# A nanobody meets a bacterial M67 peptidase

Our story began with a tyrosine on a helix of a bacterial M67 family peptidase, its ring surrounded by the side chains of a nanobody. That peptidase was our target.

Its sequence: MVLKISSELVAALWEHSEREHPIEACGVIAGSVSDRRPARHIPMENSAYSPTFYEFESKALLALYRELDDRDEVPVVIYHSHTSTEAYPSRTDIAYAGEPDAHYVLLSTREEIASRSEFRSFRIVNGEVSEEPVEIIGD

The starting nanobody: QVQLQESGGGLVQAGGSLRLSCAVSGISYSYYPAYWYRQAPGKQRELVAIILAGGITAYADSAKGRFTISRDNTKNTVYLQMDNLKPEDTAVYYCNAYYGSKKYWGQGTQVTVSS

The predicted pose of the binder on its target:
């Protein structure tokens, strides 16, 4: 599989992650259920307020899915940032992956923030992780 | 072909309990998100509960503490246990799933809570 994503959306994820550093940032990119193209960035609050763990509050999670349904959207990308470790999902991240059709994107802000070098995409299905290429496409 | 069928609705007195079922066919859905909605007469359809793959759940404020969503992967079935029912819970309850490029809905099951 390949994640095809615009440079504008990639920049938006980096900007959010850098702004939240040293707290892990998280959120989704929504897309139409019909084509599943990453289209609309929805930054979300990390209710854990932690540099090593992220969590969505239950109310925020329900509100997200209500909004997505109202717009006939799905979470195409689910992302969060690491602040001191590599951009790879932890055992906890894998255990809580709830969207097998989503692209799980990890960013790491551990390096020089301007480098933006660690942006990786994964599929997480039945507790198994596989990395996929990221293709930056035109808007 | 994906099909969803709700069951378990009925008439119950306030304070009572019901267990709704959503039987899913046409996909191996044990690792897909599932949703319960309800719609009362003259009102918008309301998302009540979600269960994600891996077992993460979330609930509307109106349902929190009283309703429990769960699934049985061996039966390809999602449940909504509803306890301490109130007249305002009266609605048609629908299960919903996304698969491929489409949204799928069941036909609904009526829940009526008398005072």
């Amino acid at each position: 599989m390949v994640l095809k994503i615009s440079s504008e959306l990639v920049a938006a994820l980096w900007e959010h992650s850098e702004r939240e550093h040293p707290i892990e940032a998280c959120g989704v990119i929504a897309g139409s259920v019909s084509d599943r193209r990453p289209a609309r960035h929805i930054p979300m609050e990390n209710s854990a307020y932690s540099p090593t763990f992220y969590e969505f509050e239950s109310k925020a999670l329900l509100a997200l899915y209500r909004e997505l349904d109202d717009r006939d959207e799905v979470p195409v990308v689910i992302y969060h940032s690491h602040t001191s470790t590599e951009a790879y999902p932890s055992r906890t991240d894998i255990a809580y992956a709830g969207e097998p059709d989503a692209h799980y994107v990890l960013l790491s802000t551990r390096e020089e923030i301007a480098s933006r070098s660690e942006f990786r995409s994964f599929r997480i299905v039945n507790g198994e992780v596989s990395e996929e290429p990221v293709e930056i496409i035109g808007d | 072909q994906v099909q969803l069928q709700e069951s378990g609705g009925g008439l119950v007195q306030a304070g009572g309990s019901l267990r709704l079922s959503c039987a899913v066919s046409g996909i191996s859905y044990s690792y897909y998100p599932a949703y319960w909605y309800r719609q009362a007469p003259g009102k918008q359809r309301e998302l009540v509960a979600i269960i994600l793959a891996g077992g993460i759940t979330a609930y509307a404020d109106s349902a929190k503490g009283r309703f429990t969503i769960s699934r049985d992967n061996t039966k390809n079935t999602v449940y909504l246990q509803m306890d301490n029912l109130k007249p305002e819970d009266t609605a048609v309850y629908y299960c919903n799933a996304y698969y491929g490029s489409k949204k799928y809905w069941g036909q609904g099951t009526q829940v009526t809570v008398s005072s």

Every structure and every verdict on binding here came from computation, with nothing measured at the bench. Numbering ran sequentially along each chain, without an antibody scheme.

The tyrosine was target Y65, and around it sat binder Y35, L47, I50 and L52. Nearby, the target offered the acids D69 and D72, a loop around S34, and another loop from A97 to D101. A script chose the mutations, and each trial applied them to the best nanobody so far, which we called the working design.

## Around the helix and its neighboring loop

Trial 1 was L52T, in CDR2, where the leucine rested against target Y65 and G98. The calculation disfavored it. Threonine only grazed G98 and no longer reached Y65, and binder A53 lost its backbone hydrogen bond to G98. The leucine's length probably let it bridge helix and loop.

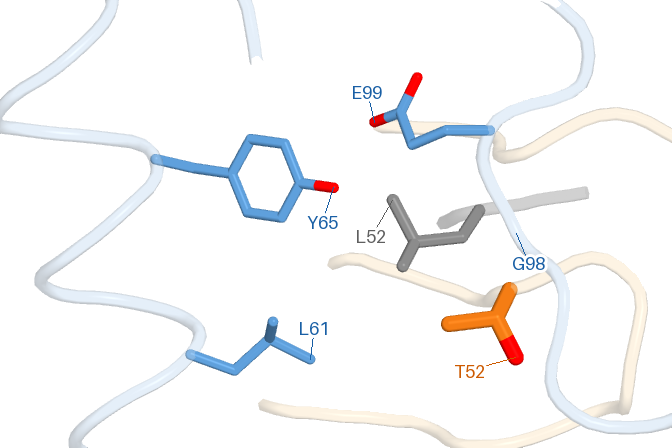
L52T, with the old side chain in gray, the new one in orange, and target L61, Y65, G98 and E99 in blue. These views use one predicted model apiece and draw its polar contacts as dashes; some don't hold up in repeat predictions, and the text doesn't count them.

Trial 2, I56L, changed a CDR2 residue lying against target Y96. This swap was disfavored. Leucine still met Y96, but binder Y32 left target D101 and binder Y98 lost its hydrogen bond to target D69. As the two side chains were isomers, shape presumably mattered, perhaps by shifting how the nanobody sat.

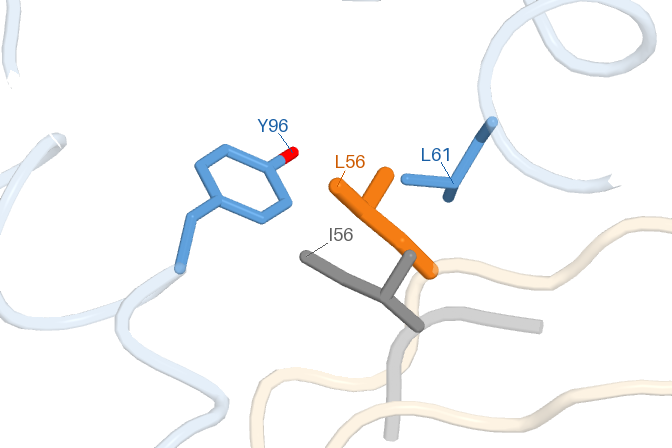
I56L beside target L61 and Y96.

In trial 3, I50T replaced a CDR2 isoleucine that pressed on target Y65. It was strongly disfavored by the calculation, which could no longer place the nanobody reliably. That left no contacts to inspect, but a smaller, more polar residue plausibly spoiled the hydrophobic cover around the ring.

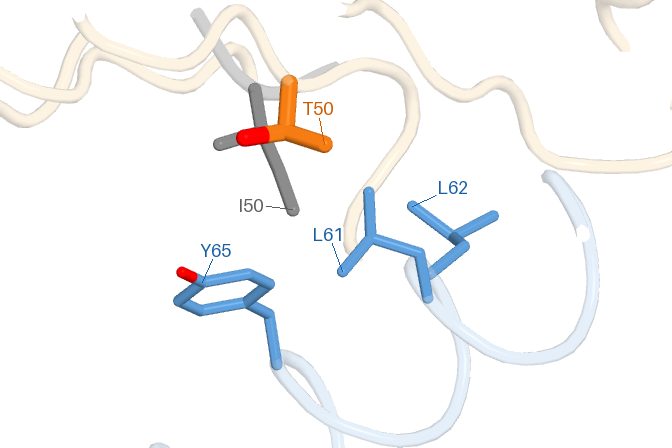
I50T with target L61, L62 and Y65.

Trial 4 combined Y35S + A53L. In CDR1, Y35 touched target Y65, while in CDR2, A53 lay against target G98, their backbones hydrogen-bonded. The pair was heavily disfavored, and no trustworthy arrangement of the complex emerged. Removing a ring could have left a gap, and adding leucine could have crowded the loop, but the effects could not be separated.

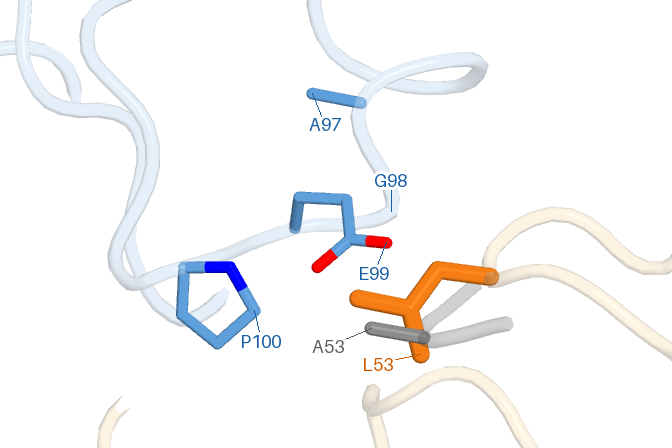
A53L next to target A97, G98, E99 and P100.

Trial 5 brought Y31S + P33D to CDR1, where Y31 leaned on target N126 and P33 on target E99. The calculation disfavored the combination. Serine found no lasting partner, aspartate sat close to the negative E99, and binder Y32 came away from target P100 and D101. Both charge repulsion and lost packing were reasonable suspects.

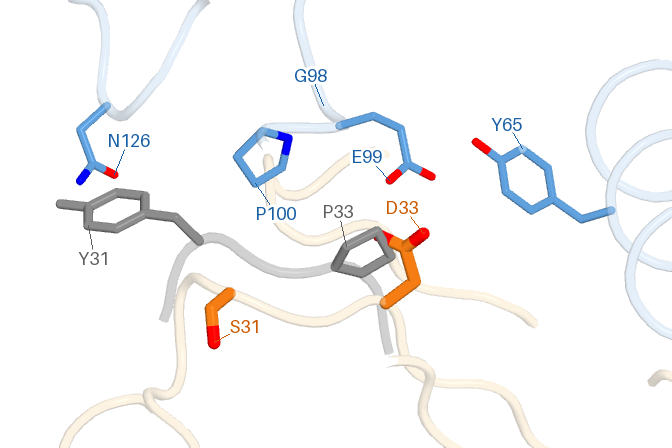
Y31S + P33D among target Y65, G98, E99, P100 and N126.

## The CDR3 edge and the flanks of CDR2

Trial 6, S101Y, enlarged a CDR3 serine that touched target S34. The calculation was indifferent, so the serine stayed. Tyrosine spread across target S34, D35 and R36, but covering more of this polar, probably exposed loop apparently earned nothing.

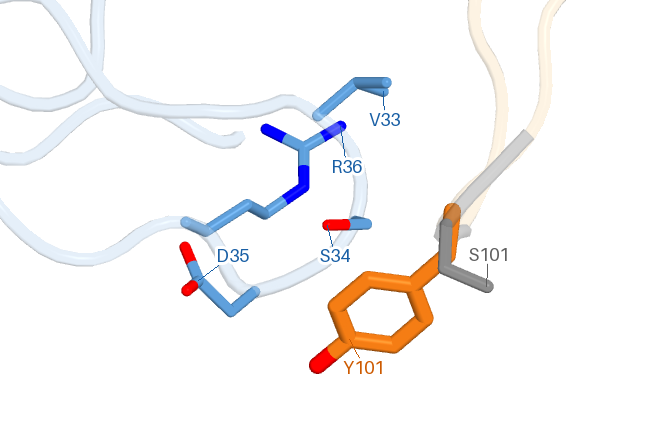
S101Y alongside target V33, S34, D35 and R36.

Trial 7 made A53V, at the alanine whose backbone bonded to target G98. Valine was disfavored. It still touched G98, but the hydrogen bond disappeared, as did the one from binder G100 to target R36. A branched side chain may have held the backbones apart.

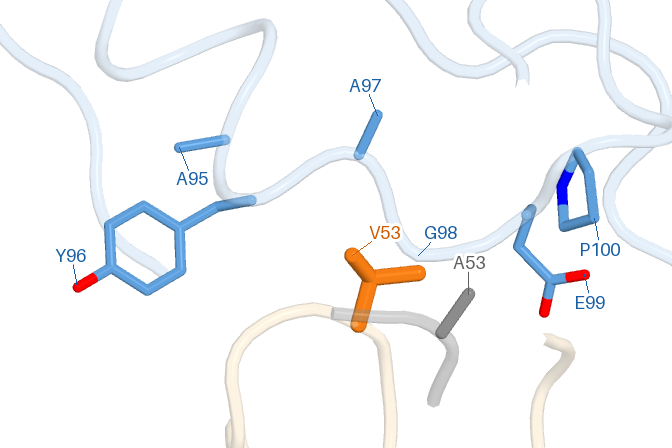
A53V and the target stretch from A95 to P100.

In trial 8, Y59V shortened a CDR2 tyrosine that only brushed target S58 and L62. It was neither favored nor disfavored, and was not kept. Valine retained a faint touch on L62, suggesting that the ring had contributed little to the interface.

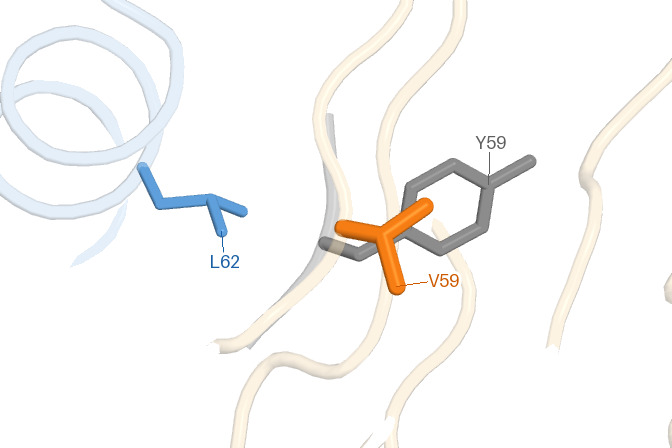
Y59V near target L62.

Trial 9, S101T, returned to the serine against target S34. The calculation favored it, and T101 entered the working design. Threonine kept the same partner, while binder Y32 actually lost its packing on target P100 and D101. The contacts did not explain the gain, though a branched residue might have steadied CDR3.

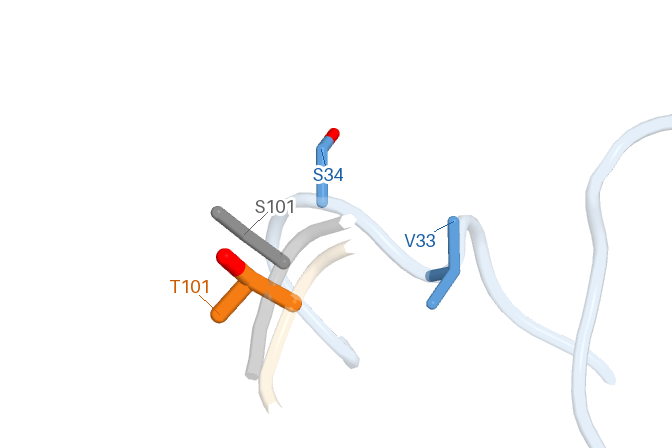
S101T beside target V33 and S34.

Trial 10 was G100E, at a CDR3 glycine with a backbone hydrogen bond to target R36. Against the new working design, it was disfavored. Glutamate preserved that bond but formed no salt bridge, and binder A58 slipped off target L62. The added charge seemed to bring no benefit, although the cause of the decline was unclear.

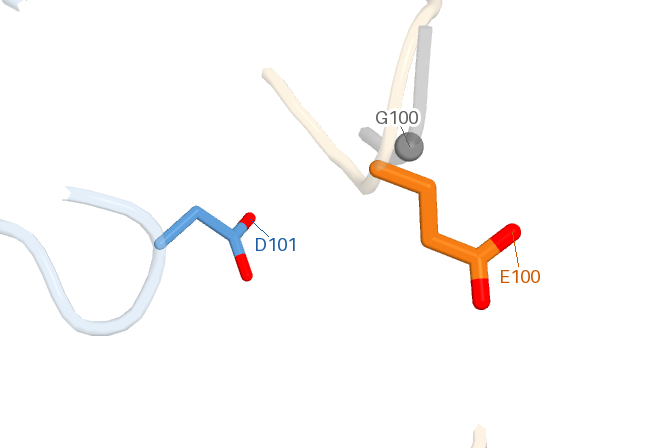
G100E with target D101.

Trial 11 joined Y98I + G100E. In CDR3, Y98 lay against target V33, D69 and V74 and hydrogen-bonded to D69, while G100 held its backbone bond to target R36. This pair was favored by the calculation, and both mutations were carried forward. Isoleucine touched only V74, glutamate kept the R36 bond, and binder R45, in the framework, gained a salt bridge to D69.

Because G100E alone had been disfavored on the same background, the comparison pointed to Y98I, at least in the company of E100. Removing the bulky ring may have opened the arginine's path to the acid.

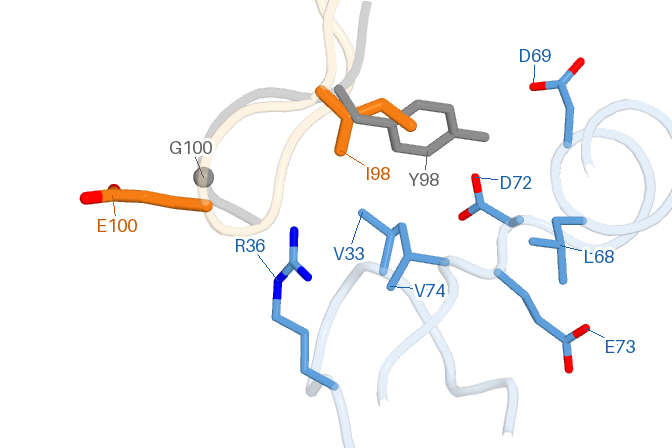
Y98I + G100E amid target V33, R36, D69, D72 and V74.

## CDR2, CDR1 and the surface around target G98

Trial 12, T57I, altered a CDR2 threonine that just skimmed target S58. Isoleucine was favored and joined the working design. It too hardly touched S58, but over in CDR1, binder Y29 now rested on target D101 and V125 and hydrogen-bonded to D101. The benefit therefore looked indirect, perhaps a small change in how the loops settled.

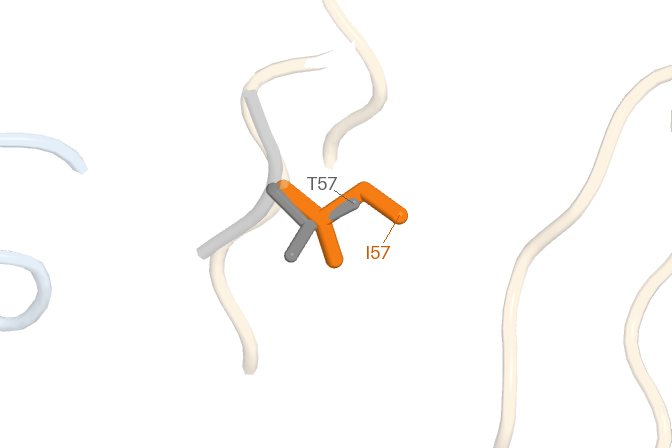
T57I, with no target residue close enough to be drawn.

Trial 13 introduced G55I at a CDR2 glycine with no stable target contact. The calculation disfavored this mutation. Isoleucine reached target A95 and Y96 and made a backbone hydrogen bond with A95. However, binder G54 lost its backbone bond to target A97, and binder S30 lost a hydrogen bond to target N126. Glycine's flexibility probably allowed a turn worth more than the new contacts.

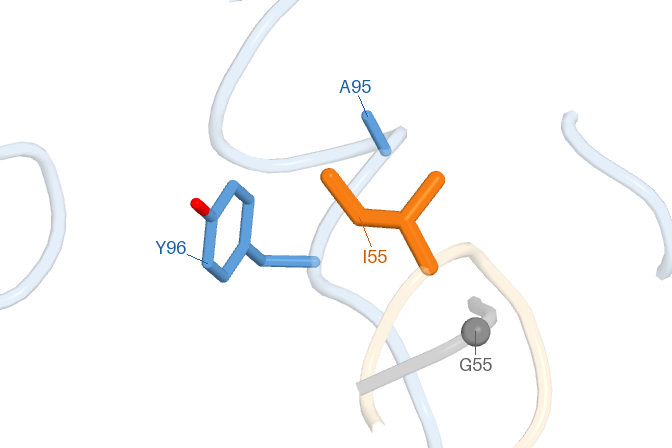
G55I beside target A95 and Y96.

In trial 14 came L52I, at a leucine that by then spanned target L61, Y65 and G98. The isomer was disfavored. It kept only L61, and binder Y29 let go of target P100 and D101, despite gains elsewhere such as binder Y32 meeting P100. Like threonine earlier, isoleucine branched close to the backbone and apparently could not bridge Y65 and G98.

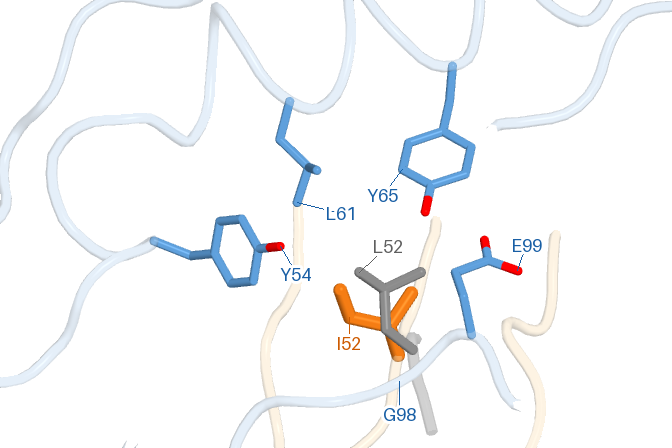
L52I with target Y54, L61, Y65, G98 and E99.

Trial 15 was S28D, at a CDR1 serine lacking any steady partner on the target. It was disfavored by the calculation. Aspartate found no partner either, yet its neighbor Y29 lost hold of target P100 and D101, while binder Y31 gained a hydrogen bond to target N126. Extra negative charge near an acidic loop may have rearranged CDR1.

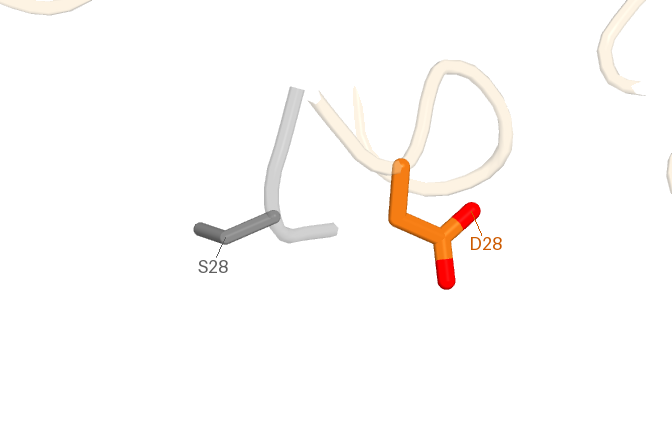
S28D, with the old binder laid onto the new pose and no target residue close enough to be drawn.

Trial 16 paired Y31A + G55I. Binder Y31 had a backbone hydrogen bond to target N126, and G55 had no regular contact. The calculation disfavored the result. Alanine settled on target P100, isoleucine on target A95 and Y96, and binder Y32 replaced Y29 against target P100 and D101. Losing the Y29 hydrogen bond may have mattered. G55I had already been disfavored alone, so the role of Y31A stayed uncertain.

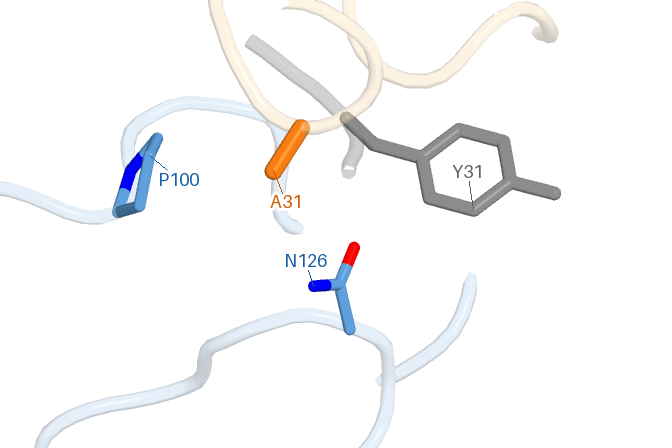
Y31A near target P100 and N126.

Trial 17 tried Y31A + A53T, at residues with backbone bonds to target N126 and G98, respectively. This combination was strongly disfavored. Alanine scarcely reached target P100. Threonine kept its backbone bond, added another hydrogen bond to G98 and touched P100, but binder Y29 lost P100 and D101. Crowding along that loop was a possible cause, though neither mutation was tested alone.

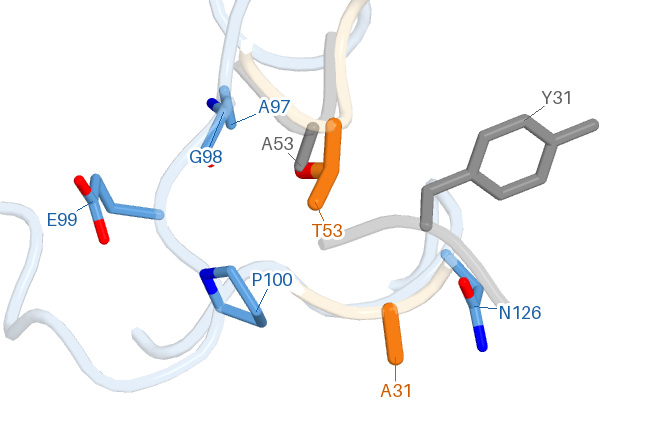
Y31A + A53T with target A97, G98, E99, P100 and N126.

Trial 18, A53S, added a hydroxyl to the alanine nestled against target G98. The calculation disfavored it. Serine hydrogen-bonded to the backbone of target A97 and G98, but the direct backbone-to-backbone bond vanished, and binder Y32 again took the place of Y29 on target P100 and D101. Together with the valine result, this suggested that even modest growth here disturbed the fit.

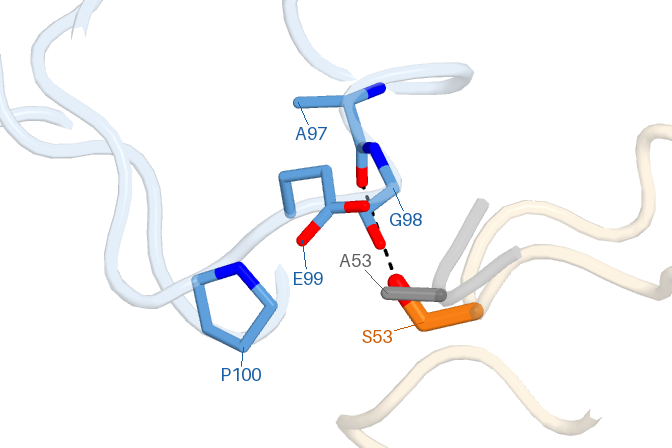
A53S facing target A97, G98, E99 and P100.

## The whole interface

The best design overall was the one from trial 12, carrying T57I + Y98I + G100E + S101T. The calculation strongly favored it over the start and predicted its interface with confidence.

Its sequence: QVQLQESGGGLVQAGGSLRLSCAVSGISYSYYPAYWYRQAPGKQRELVAIILAGGIIAYADSAKGRFTISRDNTKNTVYLQMDNLKPEDTAVYYCNAIYETKKYWGQGTQVTVSS

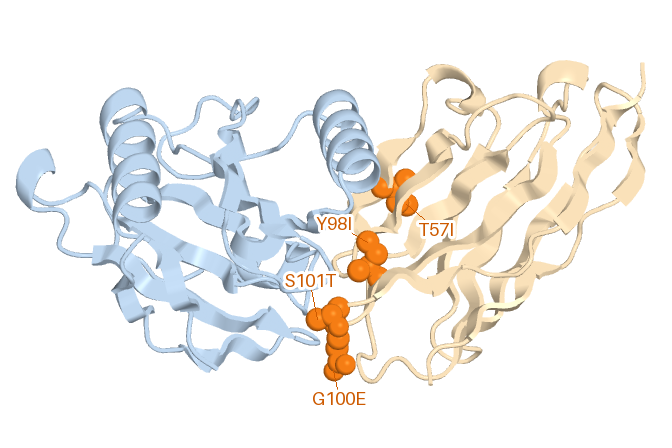
The whole final complex, with the target in pale blue, the binder in pale orange and the side chains that differ from the start as orange spheres.

So what did this target want from a binder? At the center, the predictions favored hydrophobic cover for target L61, L62 and Y65, supplied by binder Y35, L47, I50 and L52. Shape counted as well: leucine was preferred at binder position 52, but isoleucine at 56, against target Y96.

Along the target loop at A97 and G98, the predictions favored small residues that let the backbones meet, namely binder A53, G54 and G55. Further along, binder Y29 covered target P100, D101 and V125, and every variant that pulled it off D101 was disfavored.

At target D69 and D72, the favored design offered positive charge from binder R45 and K103, plus a hydrogen bond from Y37. Its CDR3 placed a compact I98 on target V74, tested only alongside E100, and T101 on target S34. Isoleucine at binder position 57 was favored too, apparently indirectly.

What the predictions argued against was threonine at binder positions 50 or 52, the larger residues tried at 53 and 55, and probably added acids in CDR1, near target E99 and D101. Extra contacts alone were a poor guide, since several mutations made new ones while displacing those already in place.